# A nanobody against an Mrr-like N-terminal domain

A lone histidine marks this binding site, sitting on a strand near a helix that displays alanines, valines and glutamates. The target is a bacterial protein, the restriction system protein Mrr-like N-terminal domain-containing protein, and the binder is a 116-residue nanobody.

Target sequence: MEAEVASAITESELYVPLLQILDKAPGGFMTTAAIVVELENLFQPEGIDAEILKNRSDTHFSQKVRNIISHKNVPGNPINDGLVIYHSKRHGLEITDAGRAYLKRKGL

Starting nanobody: QVQLVESGGGLVQPGGRLRLSCAASGFTFRRYAMQWYRQSPGTERELVAAISGGDGFTDYGDSVKGRFTISRDNAKTTVYLEMNSLKPEDTATYYCSAQRGILEYWGRGTQVTVSS

Here is the predicted structure of the unmutated complex.
């Protein structure tokens, strides 16, 4: 008997869409809040991802987006891999030339 | 056409408070992140506060965290900045910004002056 698995968007499923929206953004940069909005517009999260985090005003989906920054030292993460720069003082992310090259190599 | 109109700026003493408003029209407000930036002459524009559209995630520049609060009213298509414990270094032109992907709009700004 298979256990019920919540339908949820994984953090890694956000990586390519993140690169794509940054690639199109002015200056290749977006604030974290703008990234959350744009990815929400693209994914239209439902179920557990649309639920408000306990004792917070934001959703599990928005937390997954912010976790890209929290997990910036994990191999495969776009910040770790040099595809994106996290700008802590600007509160946002910027795509690098390597990130744009990655998209071109994948036909994205 | 898109409009972002800031209001609520003015002259205030150190330690004072102000509430800025930014009335938005011409776009689907709830689908945009709303942001406040500020700039003094001769400096780069800096992020003051940001709020997402869908879930209300907020973020603040380090120098204003704990003193300023951003909020939005999607029914009134208005974003607010509550400014408390104002300091002379908060003196700047404050700009409202809306962003969704490649779309980015800016207001004309409102002056805030904190002077003893």
């Amino acid at each position: 008997m298979e256990a019920e698995v919540a339908s949820a968007i994984t953090e890694s499923e956000l990586y390519v869409p993140l690169l794509q929206i940054l690639d199109k953004a002015p200056g290749g940069f977006m604030t974290t809040a703008a990234i959350v909005v744009e990815l929400e517009n693209l994914f239209q999260p439902e179920g557990i991802d649309a639920e408000i985090l306990k004792n917070r005003s934001d959703t599990h989906f928005s937390q997954k987006v912010r976790n890209i920054i929290s997990h910036k030292n994990v191999p495969g993460n776009p910040i770790n891999d040099g595809l994106v720069i996290y700008h802590s003082k600007r509160h946002g992310l910027e795509i690098t030339d390597a990130g744009r090259a990655y998209l071109k190599r994948k036909g994205l | 056409q898109v409009q972002l109109v800031e209001s609520g700026g003015g002259l205030v003493q150190p330690g004072g408070r102000l509430r800025l408003s930014c009335a938005a029209s011409g776009f689907t407000f709830r689908r945009y992140a709303m942001q406040w930036y500020r700039q003094s002459p001769g400096t780069e524009r800096e992020l003051v506060a940001a709020i997402s559209g869908g879930d209300g995630f907020t973020d603040y520049g380090d120098s204003v965290k704990g003193r300023f609060t951003i909020s939005r009213d999607n029914a009134k298509t208005t974003v607010y900045l509550e400014m408390n414990s104002l300091k002379p270094e908060d003196t700047a032109t404050y700009y409202c910004s809306a962003q969704r992907g490649i779309l980015e709009y800016w207001g004309r700004g409102t002056q805030v002056t904190v002077s003893s």

Every structure and outcome here is computed, with no experimental confirmation. Each mutant is built on and compared with the reference, the best design so far. Numbering runs sequentially along each chain, not by an antibody scheme, and residues belong to the nanobody unless called the target's.

## The CDR loops along the target helix

Is the Ile51Tyr and Ser52Phe mutant a stronger or weaker binder than the starting reference? It is predicted to be far weaker. In CDR2, Ile51 only grazes target Ala33, while Ser52 rests against target Val36. The mutant has no reliable placement on the target. A phenyl ring may not fit where serine sits, though the two edits cannot be separated here.

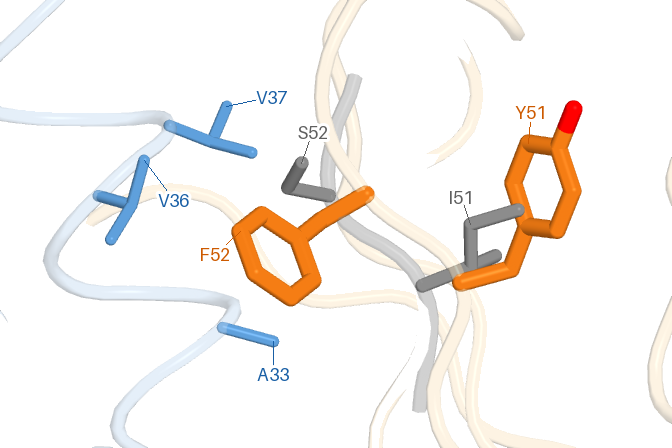
Ser52Phe and Ile51Tyr near target Ala33, Val36 and Val37, with old side chains in gray, new ones in orange and target residues in blue. The close-ups each come from a single predicted structure, whose polar contacts are dashed; some don't hold up in repeat predictions, and the text doesn't count them.

Is Phe57Val with Ile102Phe a gain or a loss for binding? Seemingly a large loss, as modelled. Phe57 in CDR2 covers target Thr32, Ala33 and Arg66, and Ile102 in CDR3 leans on target Lys24. No dependable complex emerges after the edits. Valine may be too short to replace the ring, and the new ring at 102 may fit poorly.

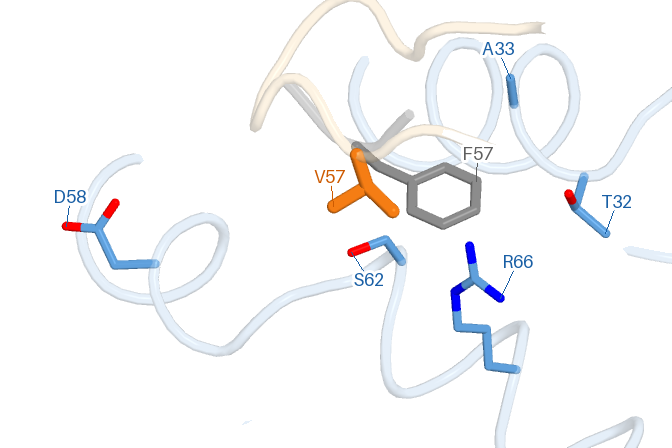
Phe57Val beside target Thr32, Ala33 and Arg66.

Does Arg31Ser lose or gain affinity relative to the reference? Neither, as predicted affinity stays about level, and Arg31 is kept. This CDR1 arginine hydrogen-bonds to target Asn41 through both side chain and backbone. Serine keeps only the backbone bond, which suggests that the side-chain bond adds little.

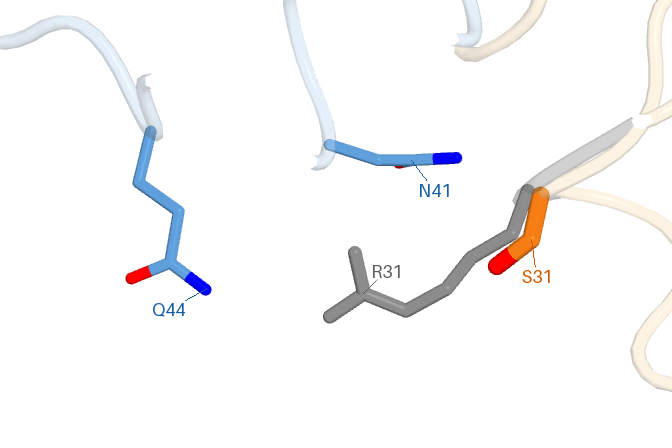
Arg31Ser beside target Asn41 and Gln44.

Which better describes the Ala50Ser and Gly101Arg mutant, stronger or weaker? Much weaker, by prediction. Ala50 in CDR2 brushes target Ala33, and the backbone of Gly101 in CDR3 bonds to target Glu38. Arginine could in principle pair with that glutamate, but the mutant finds no convincing pose, so the cause stays unclear.

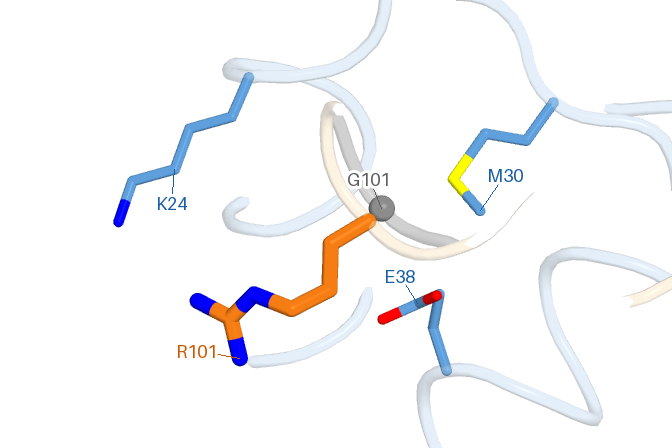
Gly101Arg near target Lys24, Met30 and Glu38.

Would you call Ala33Leu a gain or a loss? The prediction is a loss. The nanobody's Ala33, in CDR1, nestles against target Ala33, Ala34 and Val37. With leucine the binding arrangement becomes uncertain, perhaps because this close approach to the helix leaves no room for a larger side chain.

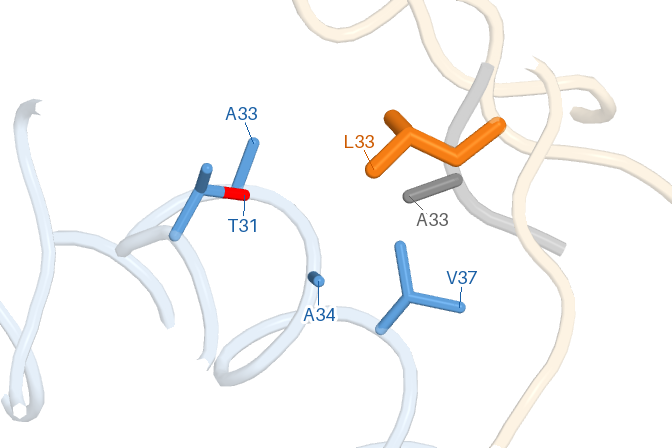
Ala33Leu facing target Thr31, Ala33, Ala34 and Val37.

Does affinity rise or fall with Asp59Gly and Ile102Gln? Computed affinity falls. Asp59 in CDR2 lies against the site's histidine, target His91, and hydrogen-bonds to it, while Ile102 meets target Lys24. The mutant cannot be placed with confidence. Glycine removes a bonding side chain and glutamine makes a nonpolar one polar, so either could be responsible.

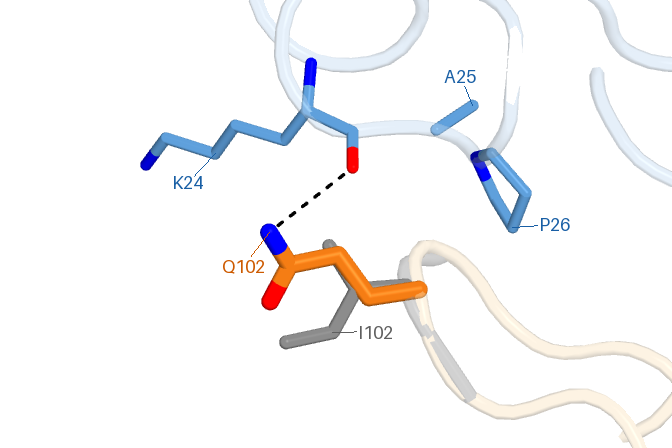
Ile102Gln beside target Lys24, Ala25 and Pro26.

## CDR2, CDR3 and the target's loops

Do Ile51Tyr and Asp55Ser make a stronger binder or a weaker one? A stronger one is predicted, and it becomes the reference. Tyr51 grazes target Ala33 just as isoleucine does. Asp55 in CDR2 bonds to target Ser62 but holds its negative charge near target Glu40. Ser55 instead bonds to that glutamate through side chain and backbone, and makes a backbone-to-backbone bond with target Thr59. Trading repulsion for hydrogen bonds is a plausible explanation, although neither edit is tested alone. Since Tyr51 is tolerated here, suspicion for the first mutant's loss shifts toward Phe52.

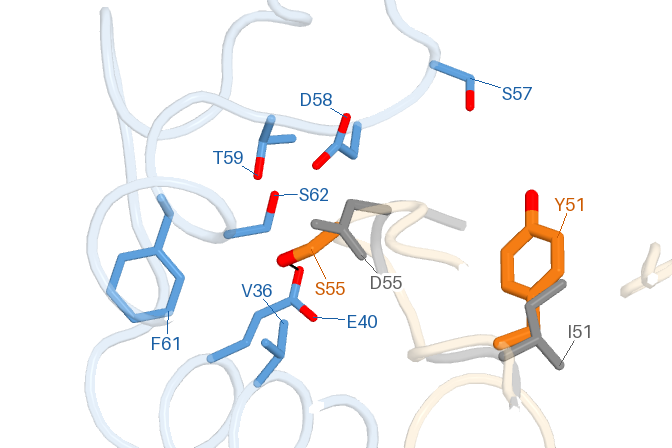
Asp55Ser and Ile51Tyr with target Val36, Glu40, Thr59 and Ser62.

Is Ile102Pro a gain or a loss for binding? A computed gain, and the proline is carried forward. Isoleucine presses on target Lys24, whereas proline lightly touches target Lys24, Ala25 and Pro26. Framework Tyr60 also loses its backbone bond to target His91. These contacts do not explain the gain, though proline may steady CDR3 by restricting its backbone.

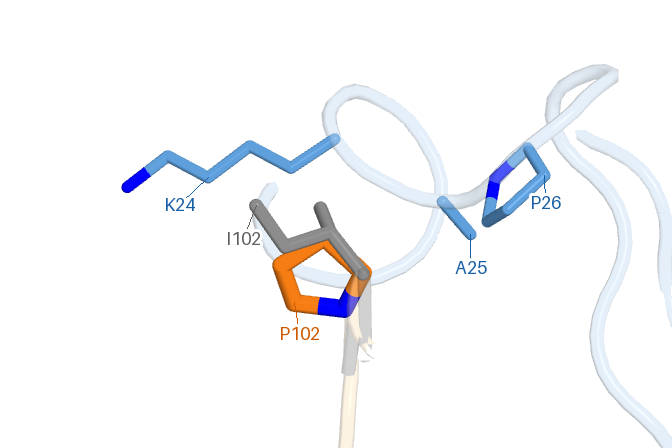
Ile102Pro beside target Lys24, Ala25 and Pro26.

## The helix face and its flank

Does Ala33Gly lose or gain affinity? It loses a great deal of predicted affinity. The reference's alanine sits against target Ala33 and Ala34, while glycine scarcely reaches target Ala34 and Val37. With leucine also unfavorable, a single methyl group seems to suit this space.

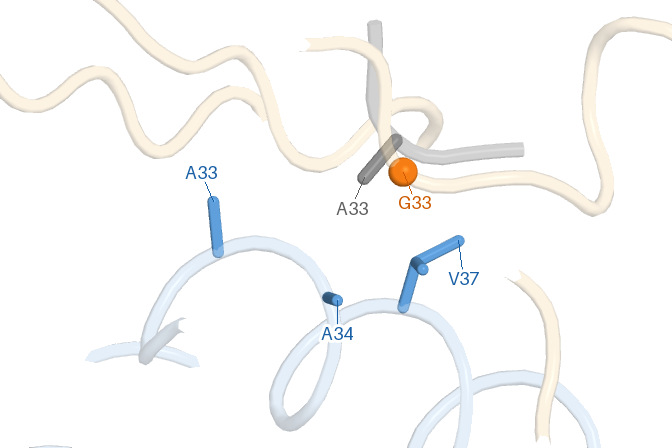
Ala33Gly facing target Ala33, Ala34 and Val37.

Is the Ser52His and Gly54Leu mutant stronger or weaker than the reference? It is modelled as far weaker. Ser52 fits against target Ala33 and Val36, and the Gly54 backbone bonds to target Glu40. No trustworthy pose remains after the edits. Both add bulk where CDR2 runs close to the helix, so crowding is a reasonable guess.

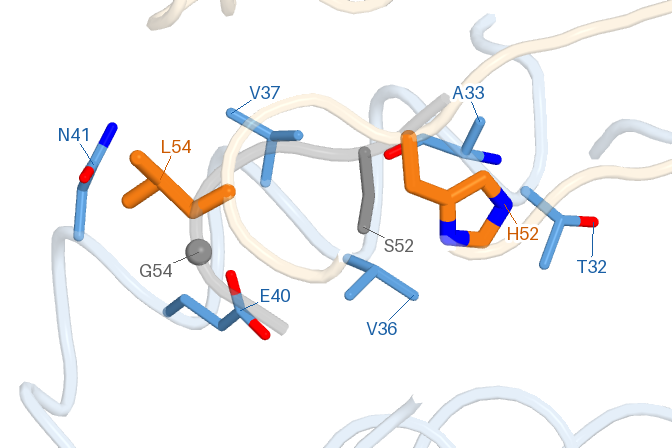
Ser52His and Gly54Leu near target Ala33, Val36 and Glu40.

Do Arg100Gln and Glu104Leu amount to a gain or a loss? A predicted gain, and both CDR3 edits join the reference. Position 100 only skims target Glu38 and Asn41 with either side chain. Glu104 hardly meets target Pro26, but Leu104 settles against it. A nonpolar partner for the proline ring may be what helps, though Gln100 could contribute too.

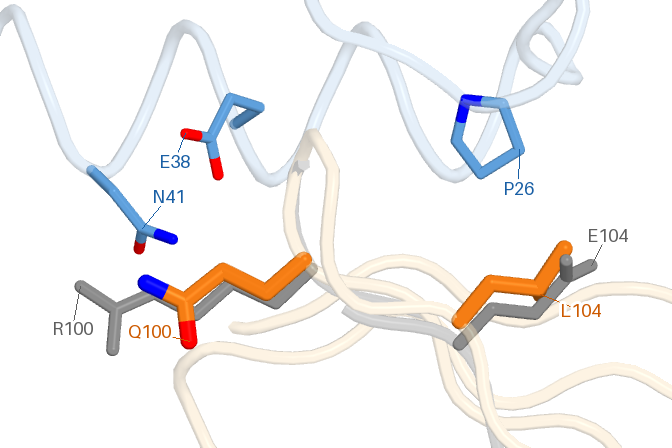
Arg100Gln and Glu104Leu with target Pro26, Glu38 and Asn41.

Is affinity lost or gained with Arg31Asn and Gly101Trp? Modelled affinity is lost. Trp101 keeps the backbone bond to target Glu38, bonds to the backbone of target Ile21, and lies against target Ile21, Lys24, Met30 and Glu38. However, Asn31 lacks arginine's backbone bond to target Asn41, only brushing it and target Val37. The nanobody's Ala33 and Ser52 lose their packing against target Ala33, and Gly54 its bond to target Glu40. The new contacts may come at the cost of a close fit along the helix.

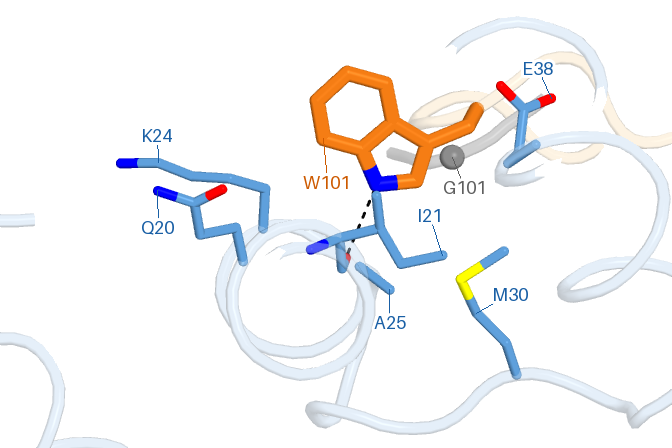
Gly101Trp among target Ile21, Lys24, Met30 and Glu38.

## CDR2 and its surroundings

Which describes Phe57Ser with Pro102Asp, a stronger binder or a weaker one? A weaker one is expected. Phe57 spans target Thr32, Ala33, Val36 and Arg66, whereas serine touches target Asp58 and bonds to target Arg66. Asp102 rests on target Lys24, as proline does in the current reference. Elsewhere, Gln35 gains packing on target Thr31, and bonds form from Ser55 to target Glu40 and from Gly56 to target Ser57. The bonds from Ser55 to target Thr59 and from Asp59 to target His91 disappear. The added contacts apparently cannot offset what is lost.

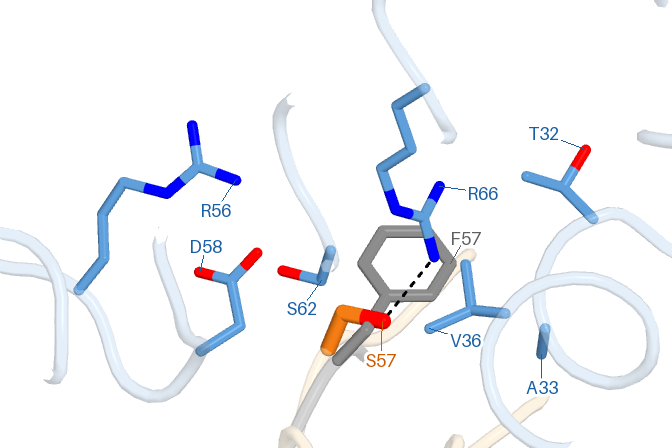
Phe57Ser with target Thr32, Ala33, Val36, Asp58 and Arg66.

Is Ala33Pro with Gly54Tyr a gain or a loss? Seemingly a heavy loss in predicted binding. The edits replace the alanine lying against target Ala33 and Ala34 and the glycine bonded to target Glu40, and the mutant has no well-defined pose. Proline may distort the backbone, or tyrosine may crowd CDR2.

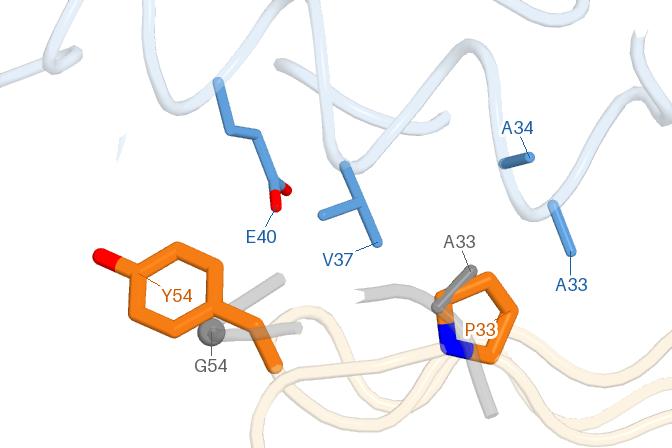
Ala33Pro and Gly54Tyr near target Ala33, Ala34, Val37 and Glu40.

Does Tyr51Trp lose or gain affinity? Neither, by prediction, so Tyr51 stays. Both residues make only glancing contact with target Ala33, which may explain the indifference. Gly54 loses its backbone bond to target Glu40 at no evident cost.

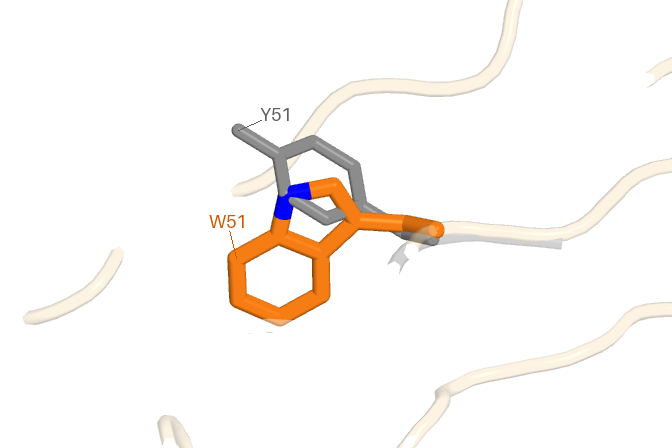
Tyr51Trp, with no target residue close enough to be drawn.

Is the Ser52Asn and Phe57Thr mutant a stronger or weaker binder? It is computed to be much weaker. Asn52 trades serine's contacts with target Ala33 and Val36 for packing on target Val37 and a bond to target Glu40. Thr57 meets target Ser57 and Asp58 instead of the patch under the phenyl ring. The backbone bonds from Gly54 and Ser55 to target Glu40 vanish, as does the one from Ser55 to target Thr59, suggesting that CDR2 has shifted.

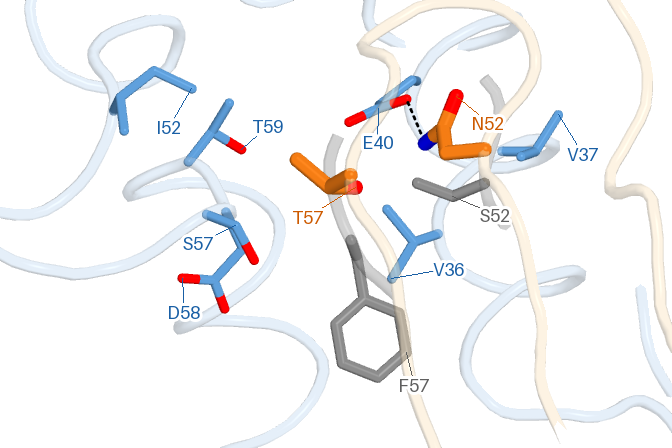
Phe57Thr and Ser52Asn with target Val36, Val37, Glu40, Ser57 and Asp58.

## The whole interface

The best design carries Ile51Tyr, Asp55Ser, Arg100Gln, Ile102Pro and Glu104Leu. It is predicted to bind far better than the starting nanobody, with a confidently modelled interface.

Final nanobody: QVQLVESGGGLVQPGGRLRLSCAASGFTFRRYAMQWYRQSPGTERELVAAYSGGSGFTDYGDSVKGRFTISRDNAKTTVYLEMNSLKPEDTATYYCSAQQGPLLYWGRGTQVTVSS

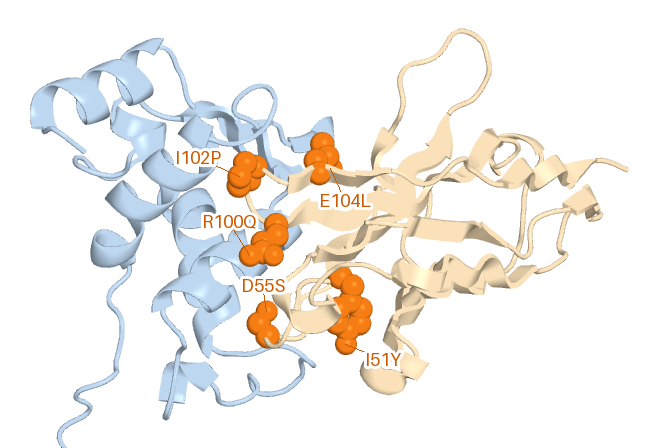
The final complex, with the target in pale blue, the nanobody in pale orange and side chains that differ from the start as orange spheres.

The predictions favor small side chains against the target helix, namely alanine at nanobody position 33 and serine at 52. They also favor keeping glycine at 54 and 101 and the Phe57 ring over target Thr32, Ala33, Val36 and Arg66. Of these positions, only 33 is tested alone.

Near target Glu40, the preferred design has a neutral hydrogen-bonding serine at 55. In CDR3 it has proline at 102 by target Lys24 and nonpolar leucine at 104 on target Pro26. Asp59 and framework Leu47 hold target His91, Gln35 bonds to target Thr31, and Gln99 rests on target Ala34. Positions 31 and 51 appear to allow some variety.

The predictions argue against an acid beside target Glu40, added bulk along the helix, and removing the methyl at 33 or the ring at 57. They do not reward new contacts that come with a loss of the existing fit.